Designing a nanobody against a Sphingomonas nuclear transport factor 2 family protein

Target: MSNSFLEVALGLVAFFSAPLSPVAPVVPREEFASPAADSPLVAVIEAAVRAEAGFDSQALAKVLADDYVEVSPVGEVDHRDAVLRFYDPANRRPAPQVAVTEPLARVDGSNAVVIVRLSFSAPEAAPQRPPMLMRATYVLRQNASGWRIASAQYTPIRTAAK

Starting nanobody, numbered sequentially along the chain: EVQLVESGGGLVQAGDSLRLSCTASGRTSSIISVAWFRQAPGKEREFVSVIYPVFETTDYADSVRGRFSISADSAKNTVYLQMNSLKPEDTAVYYCAVGRNLAFFYGPGEGGYFHWGQGTQVTVSS

Predicted starting complex, target first:
């Protein structure tokens, strides 16, 4: 009498469906990238720069957060009210032409950081006079009305002496 | 409170040189720019030269470009105006002024300059 082993097929497939995380998942941070040409973040920065060049404190107030502060190229901190007083139309004078270039932006929910290059040229400047350059870092917050600048910091870009 | 002390003015002959000094003291940490202005008798105050020490950038009025040179000694909180090839039309009271922003390329006495020295007389005889 032969002993027969029946292979019981089957087919038991173990399913592992749940992802395992030995540490809490880390939400990837958004990286700095060049924003689209019609970026609302760059548009807010350009509006602020335009309001400053025109000494339009009302337009400037619309793009600054209520708690706005800025850090000057020499490390001085100016608060929103002092900044708006400086750009009062009564203080208006010939202003430089200002170009905003090389934007880098990182957005994280309702918060953003934008780094730009600012180039300041005197009106009617001689063609050989180089512009003054700054790297600017802007922190922006979004509310129901759109993006507003919460802080700005300016770092001089030195043109190399020969 | 910033305090400015100007020196180096005097009476010289046409073709001579003078060096003006402007020394700042007190709360100097807010200073971005130092400028020289001048006022001749019966004339409006006019821009002469500006330096932005942190940017290592200078500018000059066309009437003095090539003859005047502005420089800074940050260790001494002092700005110098070297005036060469002086002319009788350079006769004026020279003022130094300090500013706190970059929007200020032209024009005397407008919002960007928040403190002014008392001035030093330069007289250039023919």
């Amino acid at each position: 009498m032969s002993n027969s082993f029946l292979e019981v097929a089957l087919g038991l497939v173990a399913f592992f469906s749940a992802p395992l995380s030995p540490v809490a998942p880390v939400v990837p941070r958004e990286e700095f990238a060049s924003p689209a040409a019609d970026s609302p973040l760059v548009a807010v920065i350009e509006a602020a720069v335009r309001a400053e060049a025109g000494f339009d404190s009302q337009a400037l107030a619309k793009v600054l957060a209520d708690d706005y502060v800025e850090v000057s190229p020499v490390g001085e901190v100016d608060h929103r009210d002092a900044v708006l007083r400086f750009y009062d139309p009564a203080n208006r004078r010939p202003a430089p032409q200002v170009a905003v270039t090389e934007p880098l932006a990182r957005v994280d929910g309702s918060n953003a950081v934008v780094i730009v290059r600012l180039s300041f040229s005197a009106p009617e400047a001689a063609p050989q006079r180089p512009p003054m350059l700054m790297r600017a870092t802007y922190v922006l917050r979004q509310n129901a009305s759109g993006w507003r600048i919460a802080s700005a910091q300016y770092t001089p870009i030195r043109t190399a002496a020969k | 409170e910033v305090q400015l002390v100007e020196s180096g003015g005097g009476l010289v002959q046409a073709g001579d040189s003078l060096r003006l000094s402007c020394t700042a003291s007190g709360r100097t940490s807010s200073i971005i720019s130092v400028a020289w202005f001048r006022q001749a008798p019966g004339k409006e105050r006019e821009f002469v030269s500006v330096i932005y020490p942190v940017f290592e950038t200078t500018d000059y009025a066309d009437s003095v470009r090539g003859r005047f040179s502005i420089s800074a000694d940050s260790a001494k909180n002092t700005v110098y105006l070297q005036m060469n090839s002086l002319k009788p039309e350079d006769t004026a009271v020279y003022y130094c002024a300090v500013g706190r922003n970059l929007a200020f390329f032209y024009g005397p006495g407008e919002g960007g300059y928040f403190h002014w020295g008392q001035g030093t007389q330069v007289t250039v005889s023919s």

All structures and binding effects here are model predictions, not experimental findings.

1. With the starting nanobody as the template, how does the mutant with S29G in CDR1 and F105L in CDR3 fare? Prediction: it ranks about the same, and the template is kept. Binder Ser29 donates or accepts a hydrogen bond with target Glu76, whereas glycine has no hydroxyl and only grazes target Val74. Leu105 retains the phenylalanine's contact with target Met132 but loses target Pro96. Neither lost contact appears essential in this setting.

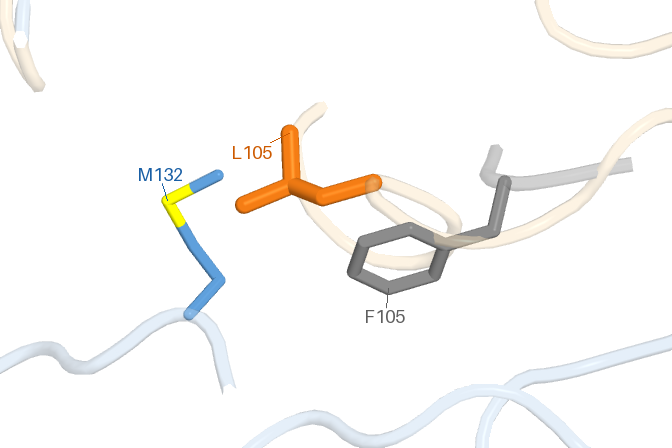
F105L beside target Met132, with the old binder overlaid on the new pose; close-ups show old side chains in gray, new ones in orange and target residues in blue. Here and below, any dashes link polar atoms that lie close in one sampled model; the discussion ignores those that don't recur across predictions.

2. What follows from I32Y in CDR1 together with Y113W in CDR3? Prediction: the mutant ranks worse. Binder Ile32 rests against target Pro73 and Val74, a nonpolar stretch of loop, while binder Tyr113 has no stable contact. The mutant cannot be placed reliably on the target. A tyrosine ring may be too bulky beside that loop, but the tryptophan could also be responsible.

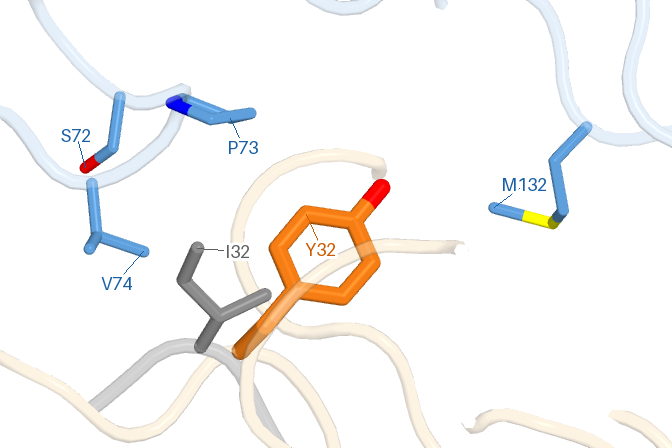
I32Y with target Ser72, Pro73, Val74 and Met132.

3. What do the CDR2 substitutions V54Y and T57V do? Prediction: affinity is lower. Binder Val54 sits against target Pro156, but the larger tyrosine lies on target Val74 instead. Val57 keeps the threonine's contact with target Met132 and adds Pro130. Elsewhere, binder Ala103 gains target Phe86 and binder Ser30 leaves target Glu76. The losses may outweigh the gains, though the substitutions cannot be judged separately.

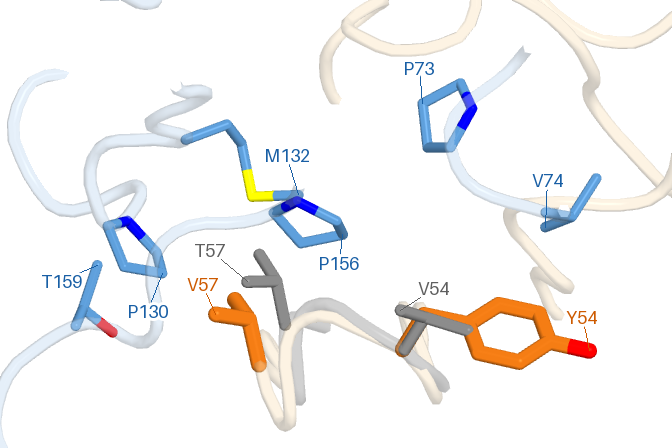
V54Y and T57V with target Pro73, Val74, Pro130, Met132 and Pro156.

4. How does the CDR3 pair A103L and E110P compare with the template? Prediction: the ranking is essentially unchanged, so neither is adopted. Binder Ala103 only brushes target Ala95 and Pro96, while leucine reaches target Glu52, Phe55 and Tyr87. Position 110 has no steady partner as glutamate or proline. Leucine is a reasonable match for aromatic neighbors, and the contacts do not explain why no gain follows.

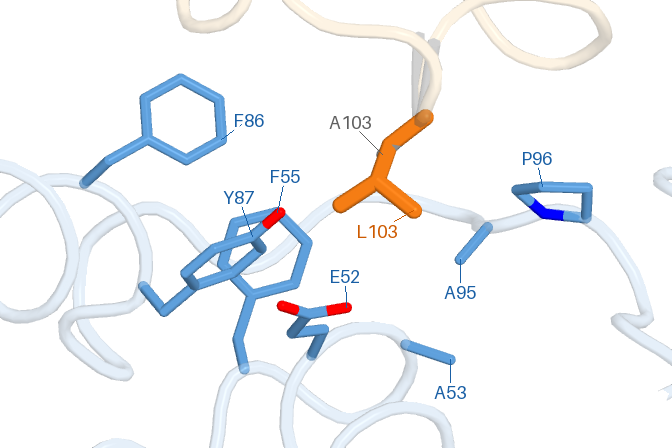
A103L among target Glu52, Phe55, Phe86, Tyr87, Ala95 and Pro96.

5. What happens when CDR3 takes F104L and E110D? Prediction: the mutant ranks worse than the template. Binder Phe104 lies against target Arg93, and aromatic rings generally pair well with arginine. Binder Glu110 has no lasting contact to lose. No dependable pose emerges for the mutant, so it is unclear whether removing the ring or shortening the acidic side chain matters more.

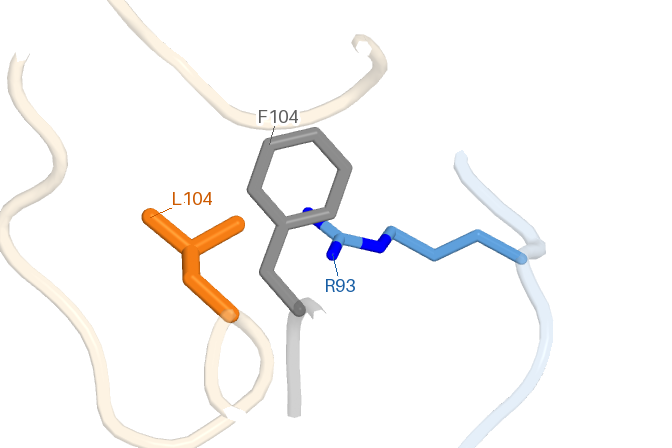
F104L beside target Arg93.

6. What is the effect of S30K in CDR1 with V54M in CDR2? Prediction: affinity falls, and the mutant's placement is uncertain. In the template, binder Ser30 touches target Glu76 and binder Val54 touches target Pro156. Lysine might seem a natural partner for glutamate, but charge helps only if the geometry allows. Both substitutions lengthen small side chains, which may crowd these sites.

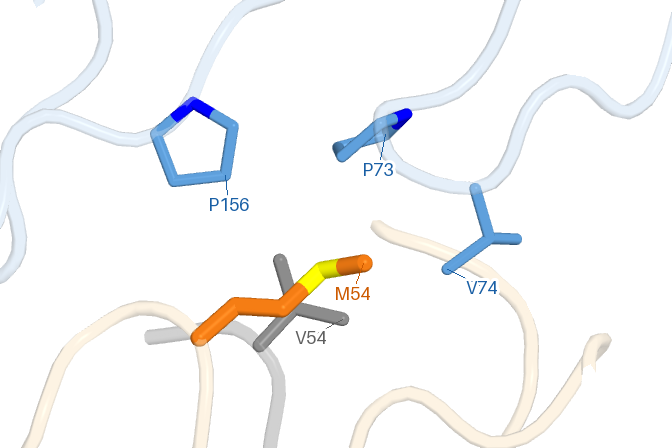
V54M with target Pro73, Val74 and Pro156.

7. How does a mutant with D59Y in CDR2 and N101L in CDR3 rank? Prediction: it ranks worse. Binder Asp59 forms a salt bridge with target Arg129, and binder Asn101 lies against target Phe86. Tyrosine removes the negative charge, leaving the nearby binder Arg65 facing a like charge, while leucine removes a polar amide. Either could be costly, but the modelled complex is too uncertain to tell.

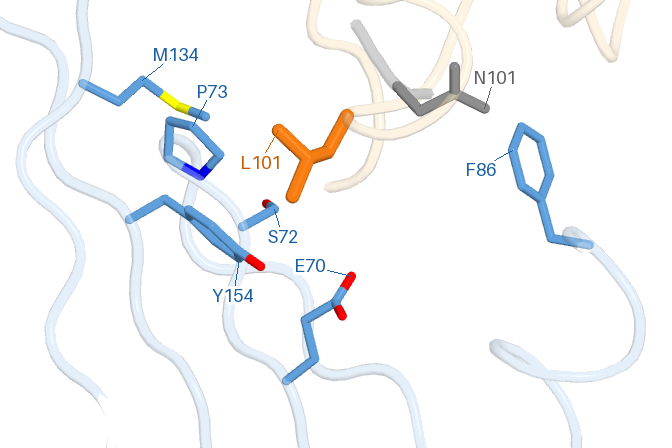
N101L with target Ser72, Pro73, Phe86, Met134 and Tyr154.

8. Where do E56M in CDR2 and F104G in CDR3 leave the design? Prediction: affinity is about level, and the template stays. Binder Met56 still lies along target Arg158 but cannot form the glutamate's salt bridge. Gly104 gives up the ring's contact with target Arg93 and, as the pose shifts, hydrogen-bonds through its backbone to target Arg129. The rearrangement may offset the losses. It also suggests that a missing ring alone does not account for mutant 5.

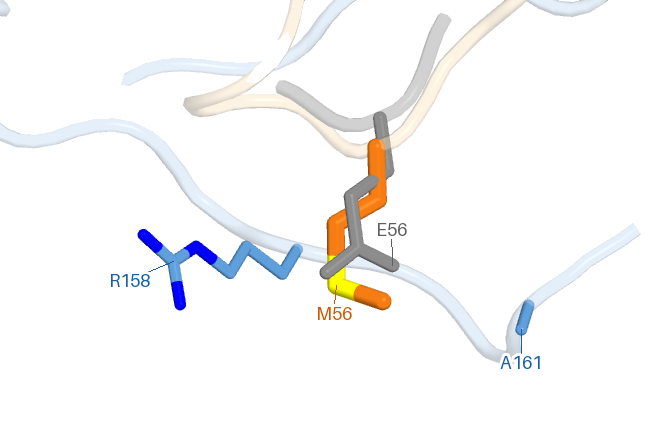
E56M with target Arg158 and Ala161.

9. What results from Y52K in CDR2 and F105Y in CDR3? Prediction: a worse ranking, with no trustworthy pose. Binder Tyr52 and Phe105 both contact target Met132, and Phe105 also meets target Pro96. The substitutions bring a charge and a hydroxyl toward this nonpolar surface. Burying polar groups without partners is usually unfavorable, although neither substitution is tested alone.

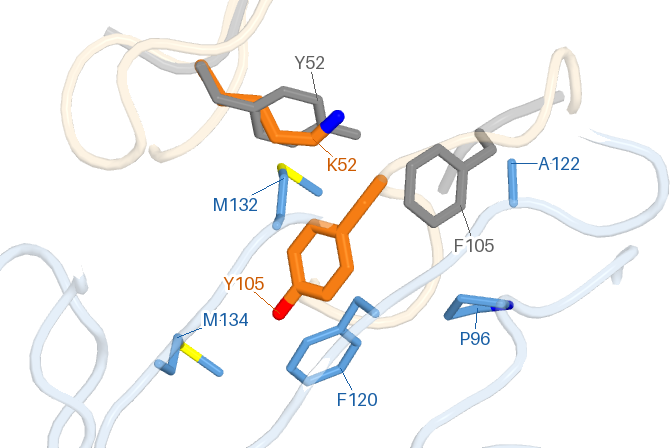
F105Y and Y52K, with the mutant overlaid on the earlier design's pose, near target Pro96, Phe120, Met132 and Met134.

10. How do S30F, I32V, V54Y and A103I, spread over all three CDRs, perform together? Prediction: affinity is lower. Binder Phe30 trades the serine's contact with target Glu76 for a backbone hydrogen bond, and binder Arg27 gains a salt bridge there. The shorter Val32 loses target Pro73 and hardly reaches Val74. Tyr54 again leaves target Pro156 for Val74, and Ile103 skims target Phe86 rather than Ala95 and Pro96. Poorer nonpolar packing plausibly outweighs the polar gains.

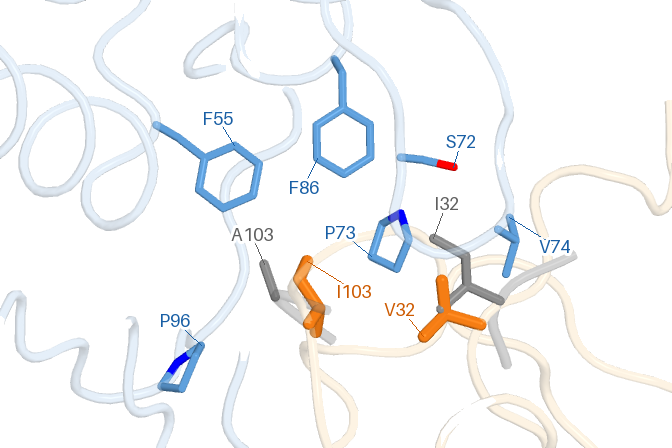
A103I and I32V with target Phe55, Pro73, Val74, Phe86 and Pro96.

11. What comes of S30G in CDR1 and Y113F in CDR3? Prediction: the mutant ranks better and becomes the template. Where binder Ser30 simply touches target Glu76, Gly30 makes a backbone hydrogen bond to it. Position 113 has no stable target contact with either ring. Glycine's flexibility may help the loop settle, but Phe30 makes such a bond in a mutant that ranks worse, so the bond is no complete explanation.

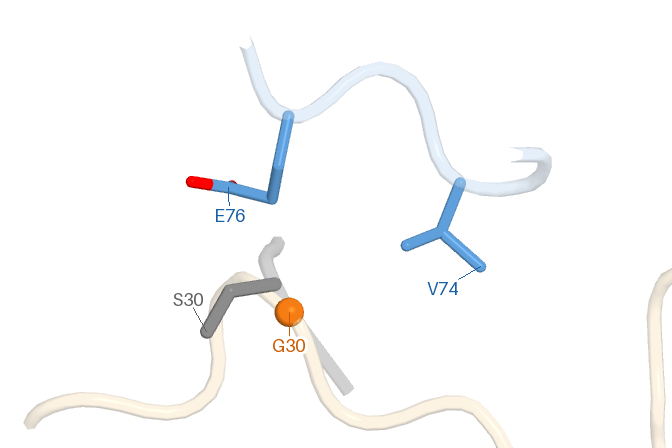
S30G beside target Val74 and Glu76.

12. What does reworking CDR3 with L102I, A103L, Y106F and G107S do? Prediction: affinity is higher, and all four are carried forward. In the template, binder Leu102 touches target Pro73, Tyr106 touches target Met132, and Ala103 and Gly107 have no steady partners. Now Ile102 meets target Phe120 and Met132, Leu103 meets target Phe55, Phe86 and Pro96, and Ser107 meets target Pro94. Phe106 spreads across target Pro96, Phe120, Ser121, Ala122 and Met132. Broader coverage of this largely nonpolar surface probably explains the shared gain.

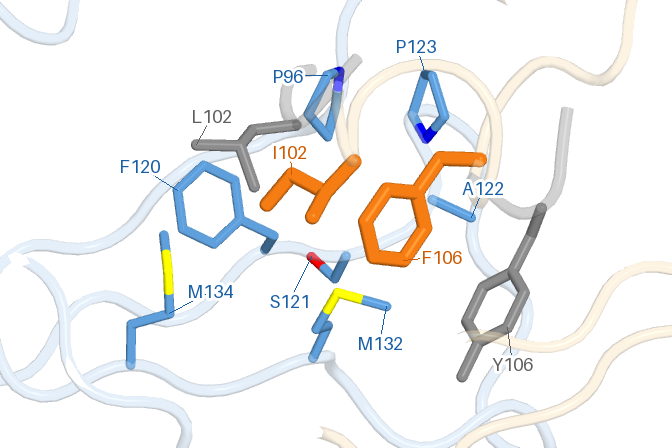
Y106F and L102I with target Pro96, Phe120, Ser121, Ala122, Met132 and Met134.

13. How does the mutant carrying I32L in CDR1 and F106Y in CDR3 compare? Prediction: it ranks about level, and the template is retained. Binder Leu32 keeps target Pro73 but loses the isoleucine's contact with Val74. Tyr106 covers much the same surface as phenylalanine, exchanging target Met132 for Arg129, and hydrogen-bonds to the backbone of target Phe120 and Pro130. Those bonds may merely repay the cost of taking a hydroxyl out of water.

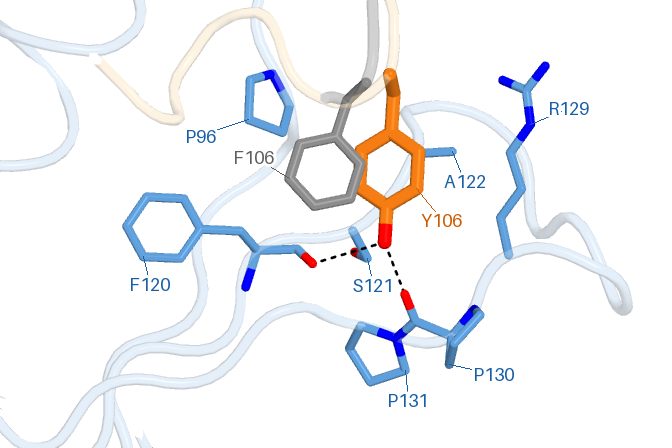
F106Y with target Pro96, Phe120, Ala122, Arg129 and Pro130.

14. What is the outcome of S29R and I32M in CDR1, F55K in CDR2 and S107V in CDR3? Prediction: affinity is far lower, and no reliable pose is found. In the template, binder Ser29 hydrogen-bonds to target Glu76, Ile32 contacts target Pro73 and Val74, and Ser107 touches target Pro94. Binder Phe55 lies among target Pro73, Met132, Met134 and Pro156. Putting a charged lysine in that greasy site is the likeliest cause, though any of the substitutions may contribute.

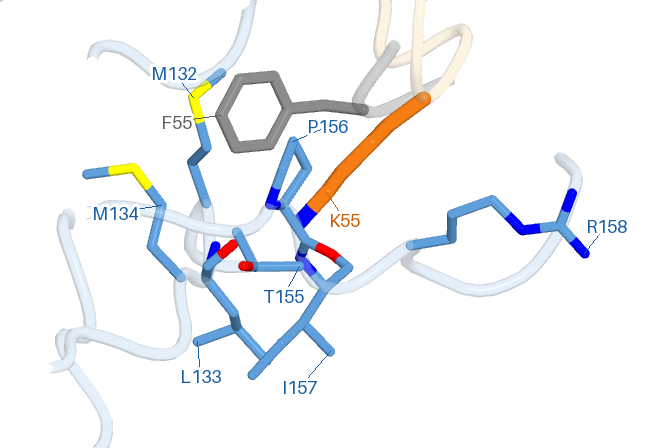
F55K, with the mutant overlaid on the earlier design's pose, near target Met132, Met134, Pro156 and Arg158.

15. What happens with I32L in CDR1, Y52R in CDR2 and F105I in CDR3? Prediction: this mutant ranks better and is the new template. Binder Leu32 preserves the contacts with target Pro73 and Val74. Arg52 and Ile105 both give up target Met132, the former having no steady partner and the latter just grazing target Met134. The pose shifts: binder Val54 gains a backbone hydrogen bond to target Arg158, Asn101 hydrogen-bonds to target Tyr87, and Ile102 reaches target Ser72. Meanwhile binder Gly30 loses its bond to target Glu76, and binder Phe55 leaves target Pro73 and Met132. The benefit seems to lie in the overall reseating. Given this result, positive charge at position 52 is unlikely to explain mutant 9 by itself.

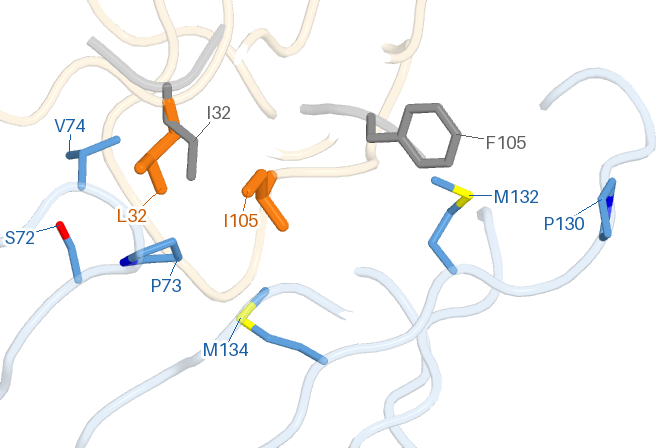
I32L and F105I with target Pro73, Val74, Met132 and Met134.

16. How do E56D in CDR2 and N101E in CDR3 affect the design? Prediction: affinity drops. Binder Asp56, shorter than glutamate, loses the salt bridge and only brushes target Arg158, Thr159 and Ala160. Glu101 stays against target Phe86 but lacks the asparagine's hydrogen bond to Tyr87. Binder Ser29 and Val54 lose their hydrogen bonds too, and Ile102 leaves target Ser72. New contacts with target Met132, Phe120 and Tyr87 apparently do not compensate. Since mutant 8 tolerates losing the salt bridge, the combined losses are the more plausible cause.

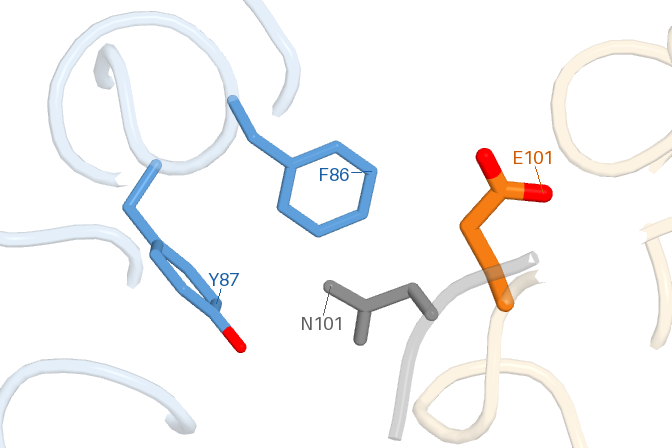
N101E beside target Phe86 and Tyr87.

17. What do P108I and G111E in CDR3 bring? Prediction: affinity is higher, and both enter the template. Binder Pro108 has no stable contact, and isoleucine only lightly touches target Arg129. Gly111 merely grazes target Arg93, whereas Glu111 lies against Arg93 and Pro94 and makes a backbone hydrogen bond to Arg93. Binder Phe106 also gains target Leu133, while Ile102 loses target Met134. A closer hold on the Arg93 loop may be the reason, although no salt bridge is modelled there and the proline's removal could matter too.

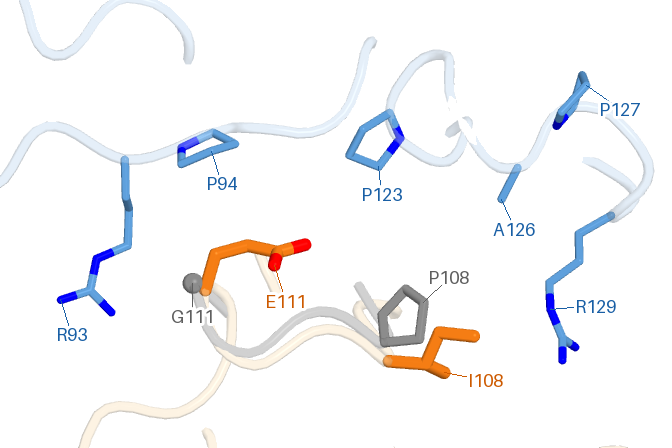
G111E and P108I with target Arg93, Pro94, Pro127 and Arg129.

18. What is the effect of V34T in CDR1 with E110P in CDR3? Prediction: the ranking hardly moves, and the template stands. Neither binder position holds a steady target contact before or after substitution. Threonine closely matches valine in shape, and proline at 110 also appears in mutant 4, which ranks level with its own template.

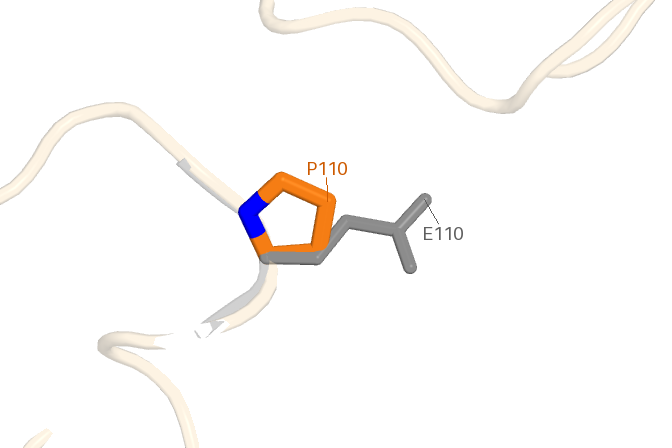
E110P, with no target residue near enough to be drawn.

The best design overall is mutant 17, which ranks far better than the starting nanobody and has a confidently predicted interface. It carries S30G, I32L, Y52R, L102I, A103L, F105I, Y106F, G107S, P108I, G111E and Y113F.

Final sequence: EVQLVESGGGLVQAGDSLRLSCTASGRTSGILSVAWFRQAPGKEREFVSVIRPVFETTDYADSVRGRFSISADSAKNTVYLQMNSLKPEDTAVYYCAVGRNILFIFSIGEEGFFHWGQGTQVTVSS

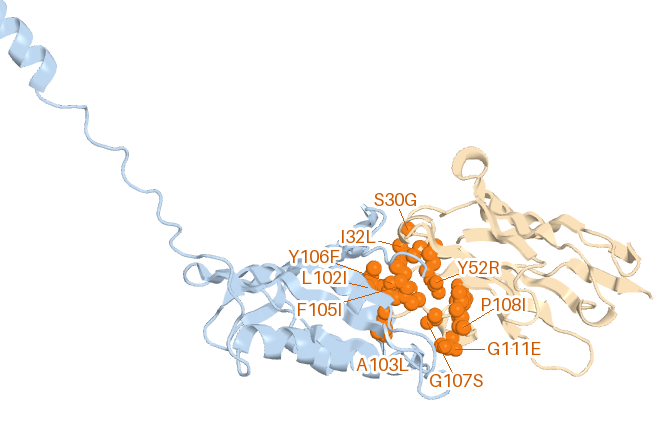
The whole final complex, with the target in pale blue, the binder in pale orange and side chains that differ from the start as orange spheres.

For this target, the predictions favor broad nonpolar contact supported by well-placed polar bonds. In CDR3, aliphatic Ile102 meets target Ser72, Pro73 and Tyr154, and Leu103 meets target Pro96. Aromatic Phe104 covers target Phe55, Phe86, Arg93, Ala95 and Pro96, with binder Phe114 also against Phe86 and Arg93. A ring at binder position 106, phenylalanine or tyrosine, suits the surface around target Phe120. In the other CDRs, leucine or isoleucine at 32 and compact Val54 fit target Pro73 and Val74, while Val54 and binder Phe55 rest on target Pro156.

The favored polar pairings are binder Arg27 and Ser29 with target Glu76, binder Glu56 with target Arg158, binder Asp59 with target Arg129, and the neutral amide of binder Asn101 with target Tyr87. Backbone hydrogen bonds link binder Val54 to target Arg158 and binder Glu111 to target Arg93.

The predictions disfavor mutants with large side chains at binder positions 30 and 54, tyrosine at 32 or 105, a replacement for Asp59 or Asn101, and especially the combination containing lysine at 55. Every substitution is tested alongside others, so these preferences are inferences from combinations.